# Shaping a minibinder against a VirB7 lipoprotein

A binder for this site has to cover oily side chains while accommodating the charged ones beside them. The target, a putative type IV secretion system lipoprotein VirB7 from Bacteroidaceae, presents strands and loops on which leucine, isoleucine and methionine mingle with arginine, lysine and acidic residues.

Target sequence: MRKILYLLLLMVGLAGCRSSKQAAGIAVPETAHYLSSRLQLTIPSGTNGSITTGGTMKMKGGERVQLSILMPILRTEIARLEITPDEILLVDRMNKRYVRASRSELNDILPKEARFSKLEKLLLDASLPEGKSELSGKELGIPSLEKAKVRLYDFSSKEFVMTPTEISDRYTQVPLTELLNMLTKL

Starting binder, 68 residues: DEFEFDEDDPDLLDDPEKVLDILQEKGGMSSSEVKRFFRKYREFFYKIFGFDPNPNSLSGQIRELLSR

Co-folded model of the target and the binder:
């Protein structure tokens, strides 16, 4: 029954696909905009419980968003989600596995409004003084976190060095089909 | 700062003996508490990634150390 529900959600997402008709402007060099914050991720666990863990959000406008999840006590990164206009990279450092999915591979599954520019606008709007800083995984376009909540706080616009995620050869790539299994097991 | 990132050992998760020492010394955790801690994060990773843990994962390596 859950598989039918997720298939219906995917079909609704595809049917709701819309394109913005923006006039093609003259390309002007744009100063990169930086946004960072702390995050708190809460996921339902068991009947009445939840799992809460902390992390960071880092964004370089037009280029990359990195969400990092830290383990309490150890205070080291255990998971990372990296999003660019061209791909999504999900890294599991506890199990040394990752999923890499190109934008073209995802276009048949996700609606076109799930674009990098929409995520960028969502994060920028959340950073405003009266902005919505508590977001569901659905609002962030992260299907595996649909029932979770992300709280962003301690925003900063200071410039920082953003390094693309590097994955050592000790990691095993998990096929895109297993990412689709994550969508059906929520 | 509750969520400071520890940069003193960037490869910490590759050293299960050090992870265990930190959890037991700084965290004050018994062996059963460490096992519950990693079971909680196994569930967390299953909800995020949707697949079973690797037997050679950090949690599997910690469980091996605790069986000695």
């Amino acid at each position: 029954m859950r598989k039918i529900l997720y298939l219906l959600l995917l079909m609704v997402g595809l049917a709701g696909c819309r394109s913005s008709k923006q006039a093609a402007g003259i390309a002007v060099p744009e100063t990169a905009h930086y946004l960072s914050s702390r995050l708190q991720l809460t996921i339902p666990s068991g009947t009445n419980g939840s799992i809460t863990t902390g992390g960071t959000m880092k964004m370089k406008g037009g280029e990359r968003v990195q969400l990092s999840i830290l383990m309490p006590i150890l205070r080291t990164e255990i998971a990372r989600l990296e999003i660019t206009p061209d791909e999504i990279l999900l890294v599991d450092r506890m199990n040394k596995r990752y999923v890499r999915a190109s934008r073209s591979e995802l276009n048949d599954i996700l609606p076109k409004e799930a674009r990098f520019s929409k995520l960028e606008k969502l994060l920028l709007d959340a950073s405003l003084p009266e902005g919505k800083s508590e977001l569901s995984g659905k609002e962030l376009g992260i299907p595996s976190l649909e029932k979770a909540k992300v709280r962003l706080y301690d925003f900063s616009s200071k410039e920082f060095v953003m390094t693309p995620t590097e994955i050592s050869d000790r990691y095993t790539q998990v096929p895109l089909t297993e990412l689709l299994n994550m969508l059906t097991k929520l | 700062d509750e969520f400071e990132f520890d940069e003193d050992d960037p490869d910490l998760l590759d050293d299960p003996e050090k992870v265990l020492d930190i959890l037991q010394e700084k965290g004050g955790m018994s062996s059963s508490e460490v096992k519950r801690f990693f079971r909680k994060y196994r569930e967390f990773f299953y909800k995020i990634f949707g697949f079973d843990p690797n037997p050679n994962s950090l949690s599997g390596q910690i469980r091996e150390l605790l069986s000695r």

Every structure and outcome here comes from prediction, and none from a binding experiment.

The binder initially meets the target through its N-terminal loop, its first three helices and the stretch leading into the fourth. Each round is compared with the reference, the best design up to that point.

## Round 1: F44L

F44L, in the binder's third helix, is predicted to strengthen binding. Phe44 rests against the target's Leu41 and Ile43. Leucine keeps Ile43, gives up Leu41 and reaches Ile51 and Thr53, while the neighboring binder residue Glu43 also settles against Ile51. A smaller, branched hydrocarbon may nest among these strand residues more easily than a flat ring. The variant becomes the reference.

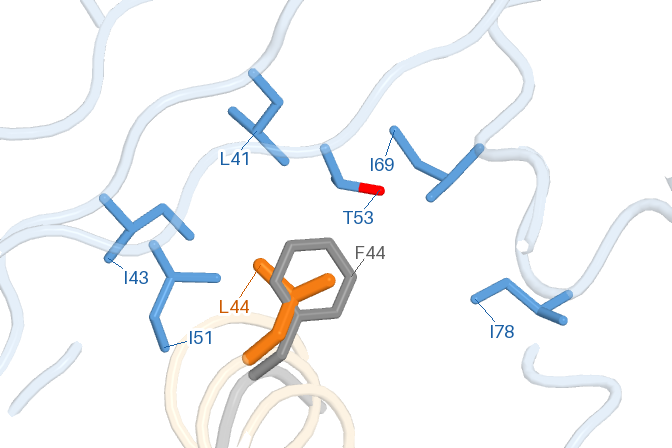
F44L, with the old side chain in gray, the new one in orange and target residues, including Leu41, Ile43, Ile51 and Thr53, in blue. The close-ups each come from a single predicted structure, whose polar contacts are dashed; some don't hold up in repeat predictions, and the text doesn't count them.

## Round 2: Y41L

Y41L, in the same helix, is computed to be strongly unfavorable. Tyr41 hydrogen-bonds to the target's Thr53 and lies against Met71, Pro72 and Ile78. Leucine only grazes the target's Ile78 and Met94. It has neither the hydroxyl nor the reach of tyrosine, and both losses probably matter. Tyr41 stays.

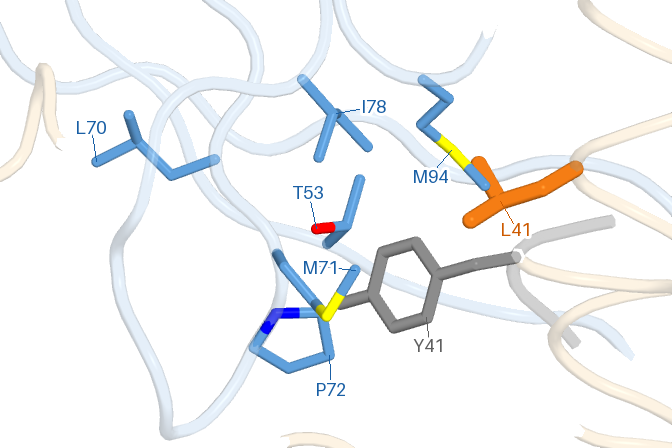
Y41L beside target residues Thr53, Met71, Pro72, Ile78 and Met94.

## Round 3: E4W

With E4W, in the N-terminal loop, the design comes out behind in the prediction. Glu4 has no persistent partner in the reference, whereas tryptophan lies against the target's Ser37, Arg38 and Thr56. The contacts do not explain the setback, but they show that touching more of the target need not improve a design. The change is dropped.

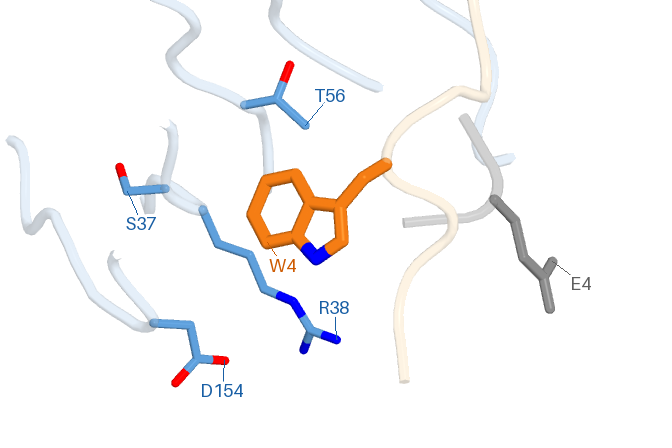
E4W near target residues Ser37, Arg38 and Thr56, with the old binder superimposed on the new pose.

## Round 4: E43Q

E43Q, in the third helix, is expected to make little difference. The binder's Glu43 hydrogen-bonds to the target's Ser45 and leans on Ile51, while glutamine only brushes both. Since the charge can go and these contacts can loosen at no evident cost, they seem to contribute little. The reference keeps glutamate.

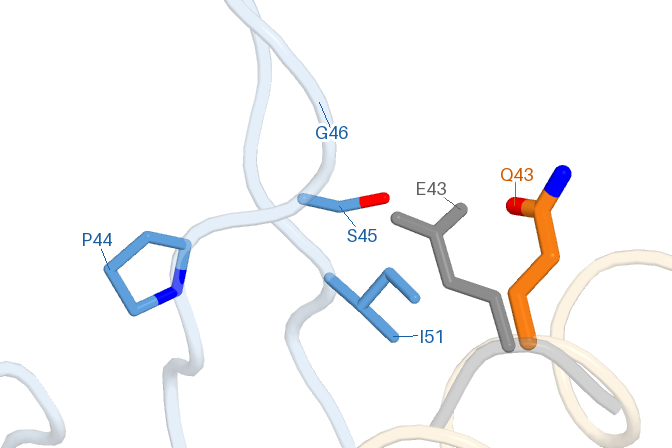
E43Q with target residues Ser45 and Ile51.

## Round 5: D14S and L44Q

Together, D14S and L44Q are expected to reduce affinity sharply. In the reference, Asp14 in the first helix forms salt bridges with the target's Lys96 and Arg170, and Leu44 sits among the target's Ile43, Ile51 and Thr53. The variant cannot be placed reliably, so its contacts are unknown. Removing a paired charge could be costly, as could putting an amide on an oily patch, and this round cannot separate the two. Neither change is kept.

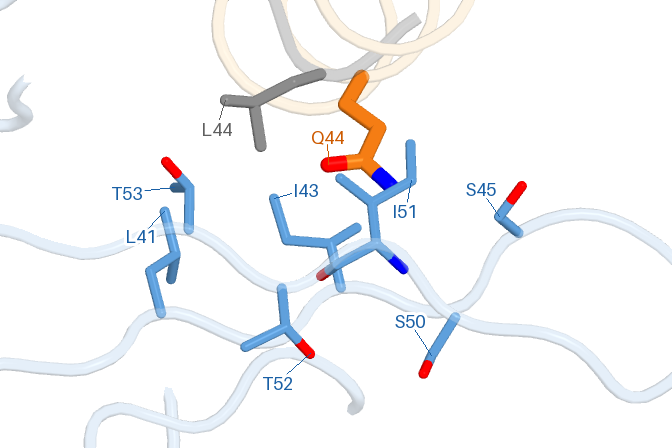
L44Q near target residues Ile43, Ile51 and Thr53, with the variant superimposed on the earlier design's pose.

## Round 6: F45V

F45V, in the third helix, comes out ahead in the prediction. Phe45 touches the target's Ile78, Ala79, Asp92 and Met94, and valine retains only Met94. Elsewhere, the binder's Leu12 regains contact with target Leu74, while its Tyr41 and Leu58 lose some packing. The contacts offer no clear reason for the gain, though the ring may have been crowded. Val45 is carried forward.

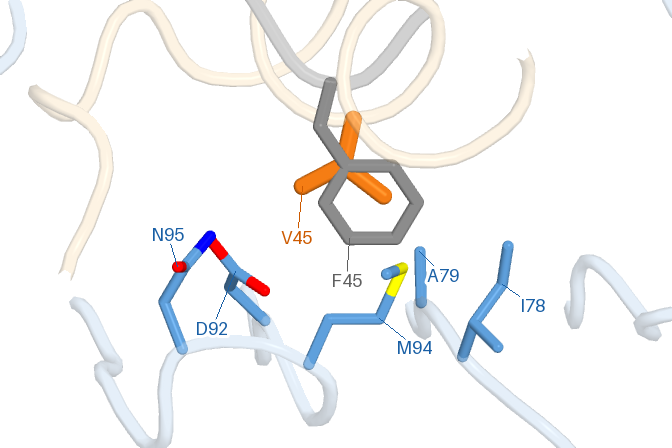
F45V among target residues Ile78, Ala79, Asp92 and Met94.

## Round 7: L12F

L12F, in the first helix, is predicted to weaken binding. Leucine and phenylalanine both lie against the target's Leu74 and Thr76, so the larger side chain finds no new partner. Its shape may fit less well, although the contacts do not reveal a cause. Leu12 remains.

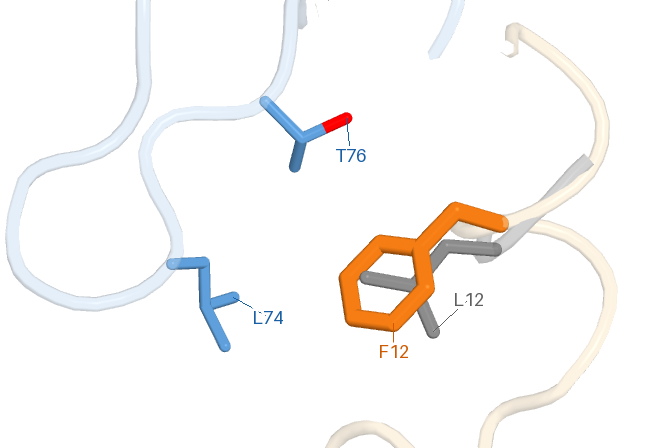
L12F against target residues Leu74 and Thr76.

## Round 8: Y46P

Y46P is expected to hurt badly. The binder's Tyr46 rests on the target's C-terminal Leu186, which proline scarcely reaches. The likelier problem lies within the binder: proline has no backbone NH to donate a helical hydrogen bond, and it may distort the third helix, which supplies much of the interface. The change is discarded.

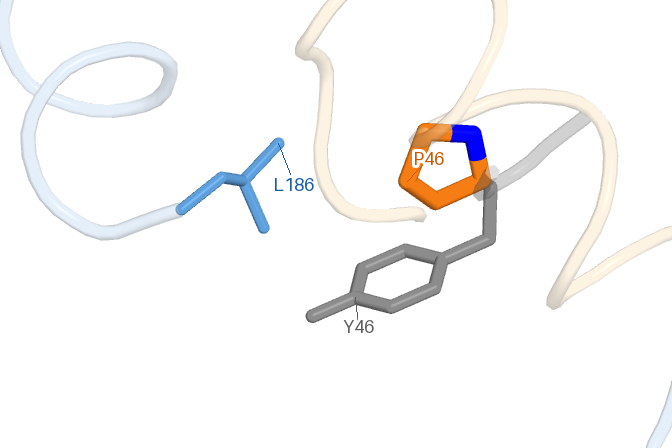
Y46P next to target residue Leu186.

## Round 9: P10D

P10D, near the start of the first helix, is computed to be favorable. Pro10 makes no lasting contact. Aspartate forms a salt bridge with the target's Lys96, makes a backbone hydrogen bond to Arg170 and a hydrogen bond to Tyr171, and nestles against both of these loop residues. A carboxylate suits this basic patch, which plausibly outweighs the packing that the binder's Leu12 and Phe38 lose. Asp10 joins the reference.

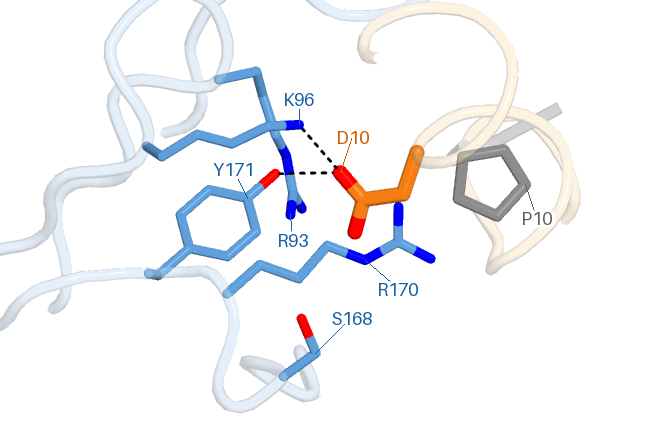
P10D with target residues Lys96, Arg170 and Tyr171, the old binder being superimposed on the new pose.

## Round 10: E4V and K47F

The pair E4V and K47F is expected to enhance affinity. Neither glutamate nor valine at binder position 4 engages the target consistently. In the third helix, Lys47 touches the target's Ile43 and hydrogen-bonds to the backbone of Pro44. Phenylalanine trades that bond for a nonpolar seat on Ile43, Pro44 and Ala148. This extra burial is a plausible explanation, but neither change is tested alone, so the credit belongs to the pair. Both are carried forward.

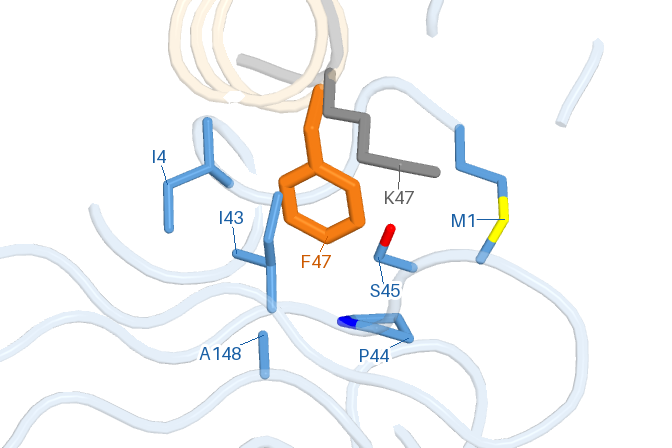
K47F beside target residues Ile43, Pro44 and Ala148.

## Round 11: Y41L

Y41L, now made in a reference with a remodelled third helix, is predicted to weaken binding greatly. Leucine keeps contact with the target's Met71 but loses Pro72 and the hydrogen bond to Thr53. The binder's adjacent Lys40 also loses its bond to the backbone of target Thr52. The same result in two settings suggests that tyrosine itself matters here, and it is retained.

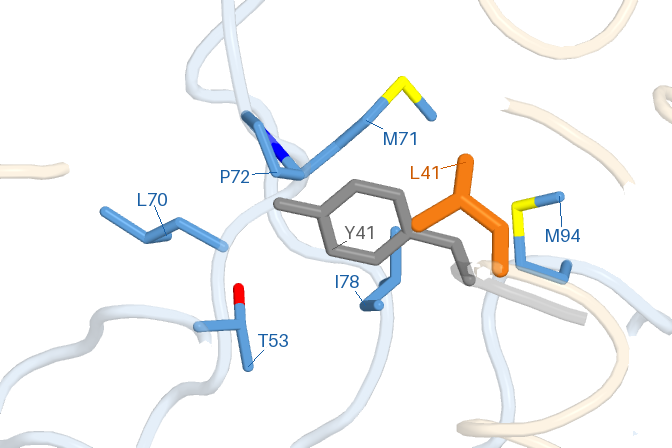
Y41L with target residues Thr53, Met71 and Pro72.

## Round 12: F5I

F5I, in the N-terminal loop, is computed to be unfavorable. Phe5 lies against the target's Glu77 and Arg93, whereas isoleucine finds no stable partner. The binder's Phe3 also loses its hold on target Lys58, Leu70 and Thr76. New salt bridges, from binder Glu7 to target Lys58 and Arg80 and from binder Asp10 to target Arg93, do not compensate. The ring probably helps seat the whole loop, and Phe5 stays.

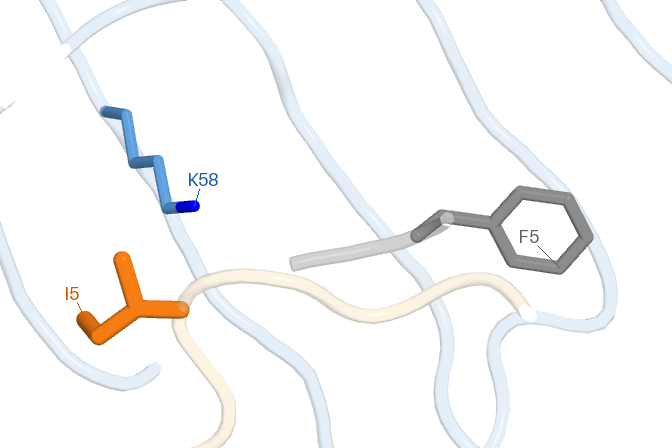
F5I and target residue Lys58, with the old binder superimposed on the new pose.

## Round 13: S57Y

S57Y, just before the fourth helix, is expected to hurt. Ser57 sits against the target's Met94 and Asn95, while tyrosine shifts to Asn95 and Lys96. Target Met94 also loses its backbone hydrogen bond with the binder's Leu58 and its contacts with the binder's Phe38 and Ser59. The bulky ring may push this segment away from the target loop. Serine is kept.

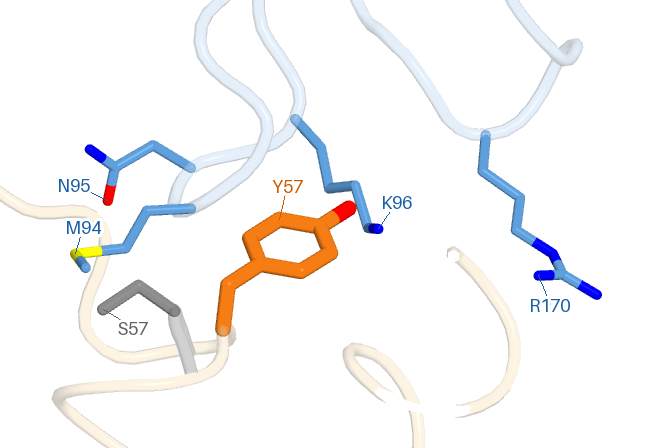
S57Y alongside target residues Met94, Asn95 and Lys96.

## Round 14: L23Y and F49V

Combining L23Y with F49V leaves the design far behind in the prediction. In the second helix, tyrosine preserves Leu23's contacts with the target's Ile73 and Leu74, adding Met71 and a hydrogen bond to the backbone of Pro72. In the third helix, Phe49 spans the target's Ala79, Leu90, Val91 and Asp92, but valine reaches only Leu90 and Asp92. That reduced coverage is a likely cost, although the tyrosine could also contribute. Both changes are dropped.

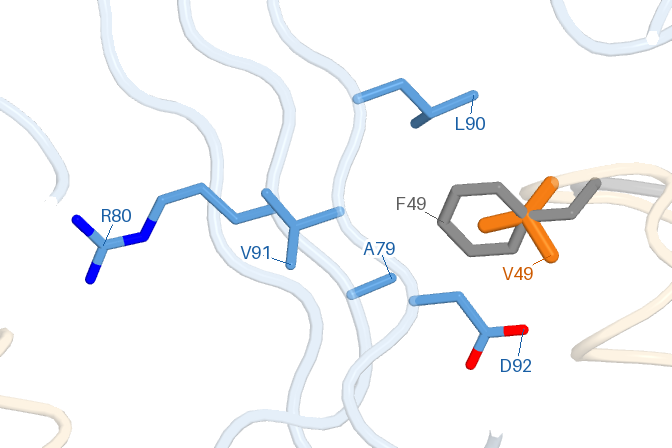
F49V over target residues Ala79, Leu90, Val91 and Asp92.

## Round 15: D11W

D11W, in the first helix, is expected to reduce affinity. Asp11 forms a salt bridge with the target's Arg170, and tryptophan merely lies against it. The binder's Phe3 and Asp9 also lose touch with target Thr76. This arginine appears better served by an opposite charge than by an aromatic face, so Asp11 remains.

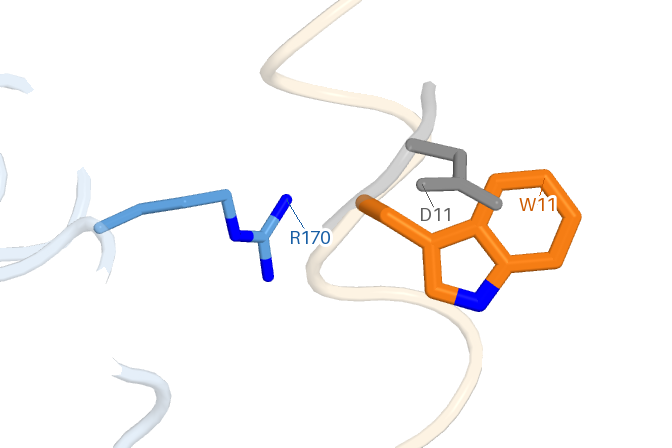
D11W next to target residue Arg170.

## Round 16: F49M

F49M on its own is predicted to weaken binding. Like valine, methionine keeps the target's Leu90 and Asp92 but misses Ala79 and Val91. The backbone hydrogen bond between binder Leu58 and target Met94 is lost too. Hydrophobicity alone seems insufficient here, and a broad, rigid ring probably covers these strands better. Phe49 stays.

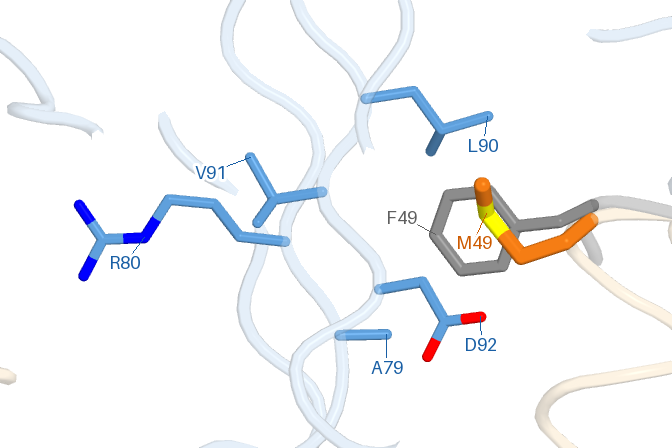
F49M over target residues Ala79, Leu90, Val91 and Asp92.

## The resulting design

The best design is the reference from round 10, carrying E4V, P10D, F44L, F45V and K47F. It comes out far ahead of the starting binder in the prediction, and its interface is modelled with confidence.

Final sequence: DEFVFDEDDDDLLDDPEKVLDILQEKGGMSSSEVKRFFRKYRELVYFIFGFDPNPNSLSGQIRELLSR

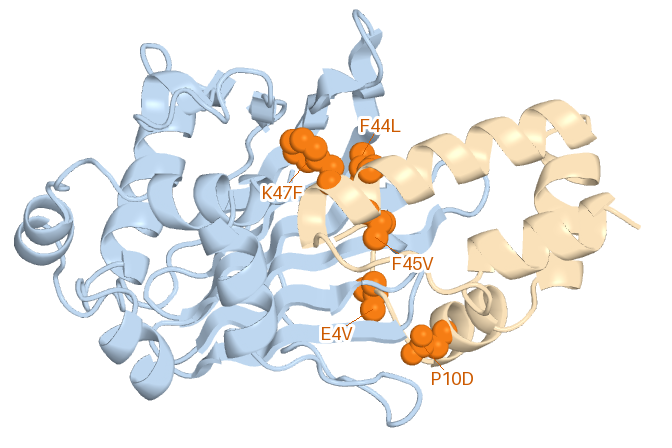
The whole final complex, with the target in pale blue, the binder in pale orange and the side chains that differ from the start as orange spheres.

## What this target wants from a binder

The predictions favor an unbroken third helix with side chains sized to their places. Binder position 41 wants tyrosine, bonding to target Thr53 and covering Met71 and Pro72, and position 49 wants phenylalanine across target Ala79, Leu90, Val91 and Asp92. At 44 and 45, the smaller leucine and valine do better than phenylalanine. Phenylalanine at 47 is supported only in combination with Val4.

Around the target's Lys96 and Arg170, the predictions favor negative charge, supplied by the binder's Asp10, Asp11 and Asp14, though Asp14 is never tested alone. The binder's Phe5 appears to anchor the N-terminal loop, and a small residue at 57 seems to let the backbone approach target Met94. The second helix offers aliphatic side chains to target Ile73 and Leu74, and their individual importance remains untested.

The changes to avoid, on these predictions, are proline at binder position 46, aliphatic replacements for the rings at 5, 41 and 49, and bulky aromatics at 4, 11, 12 and 57.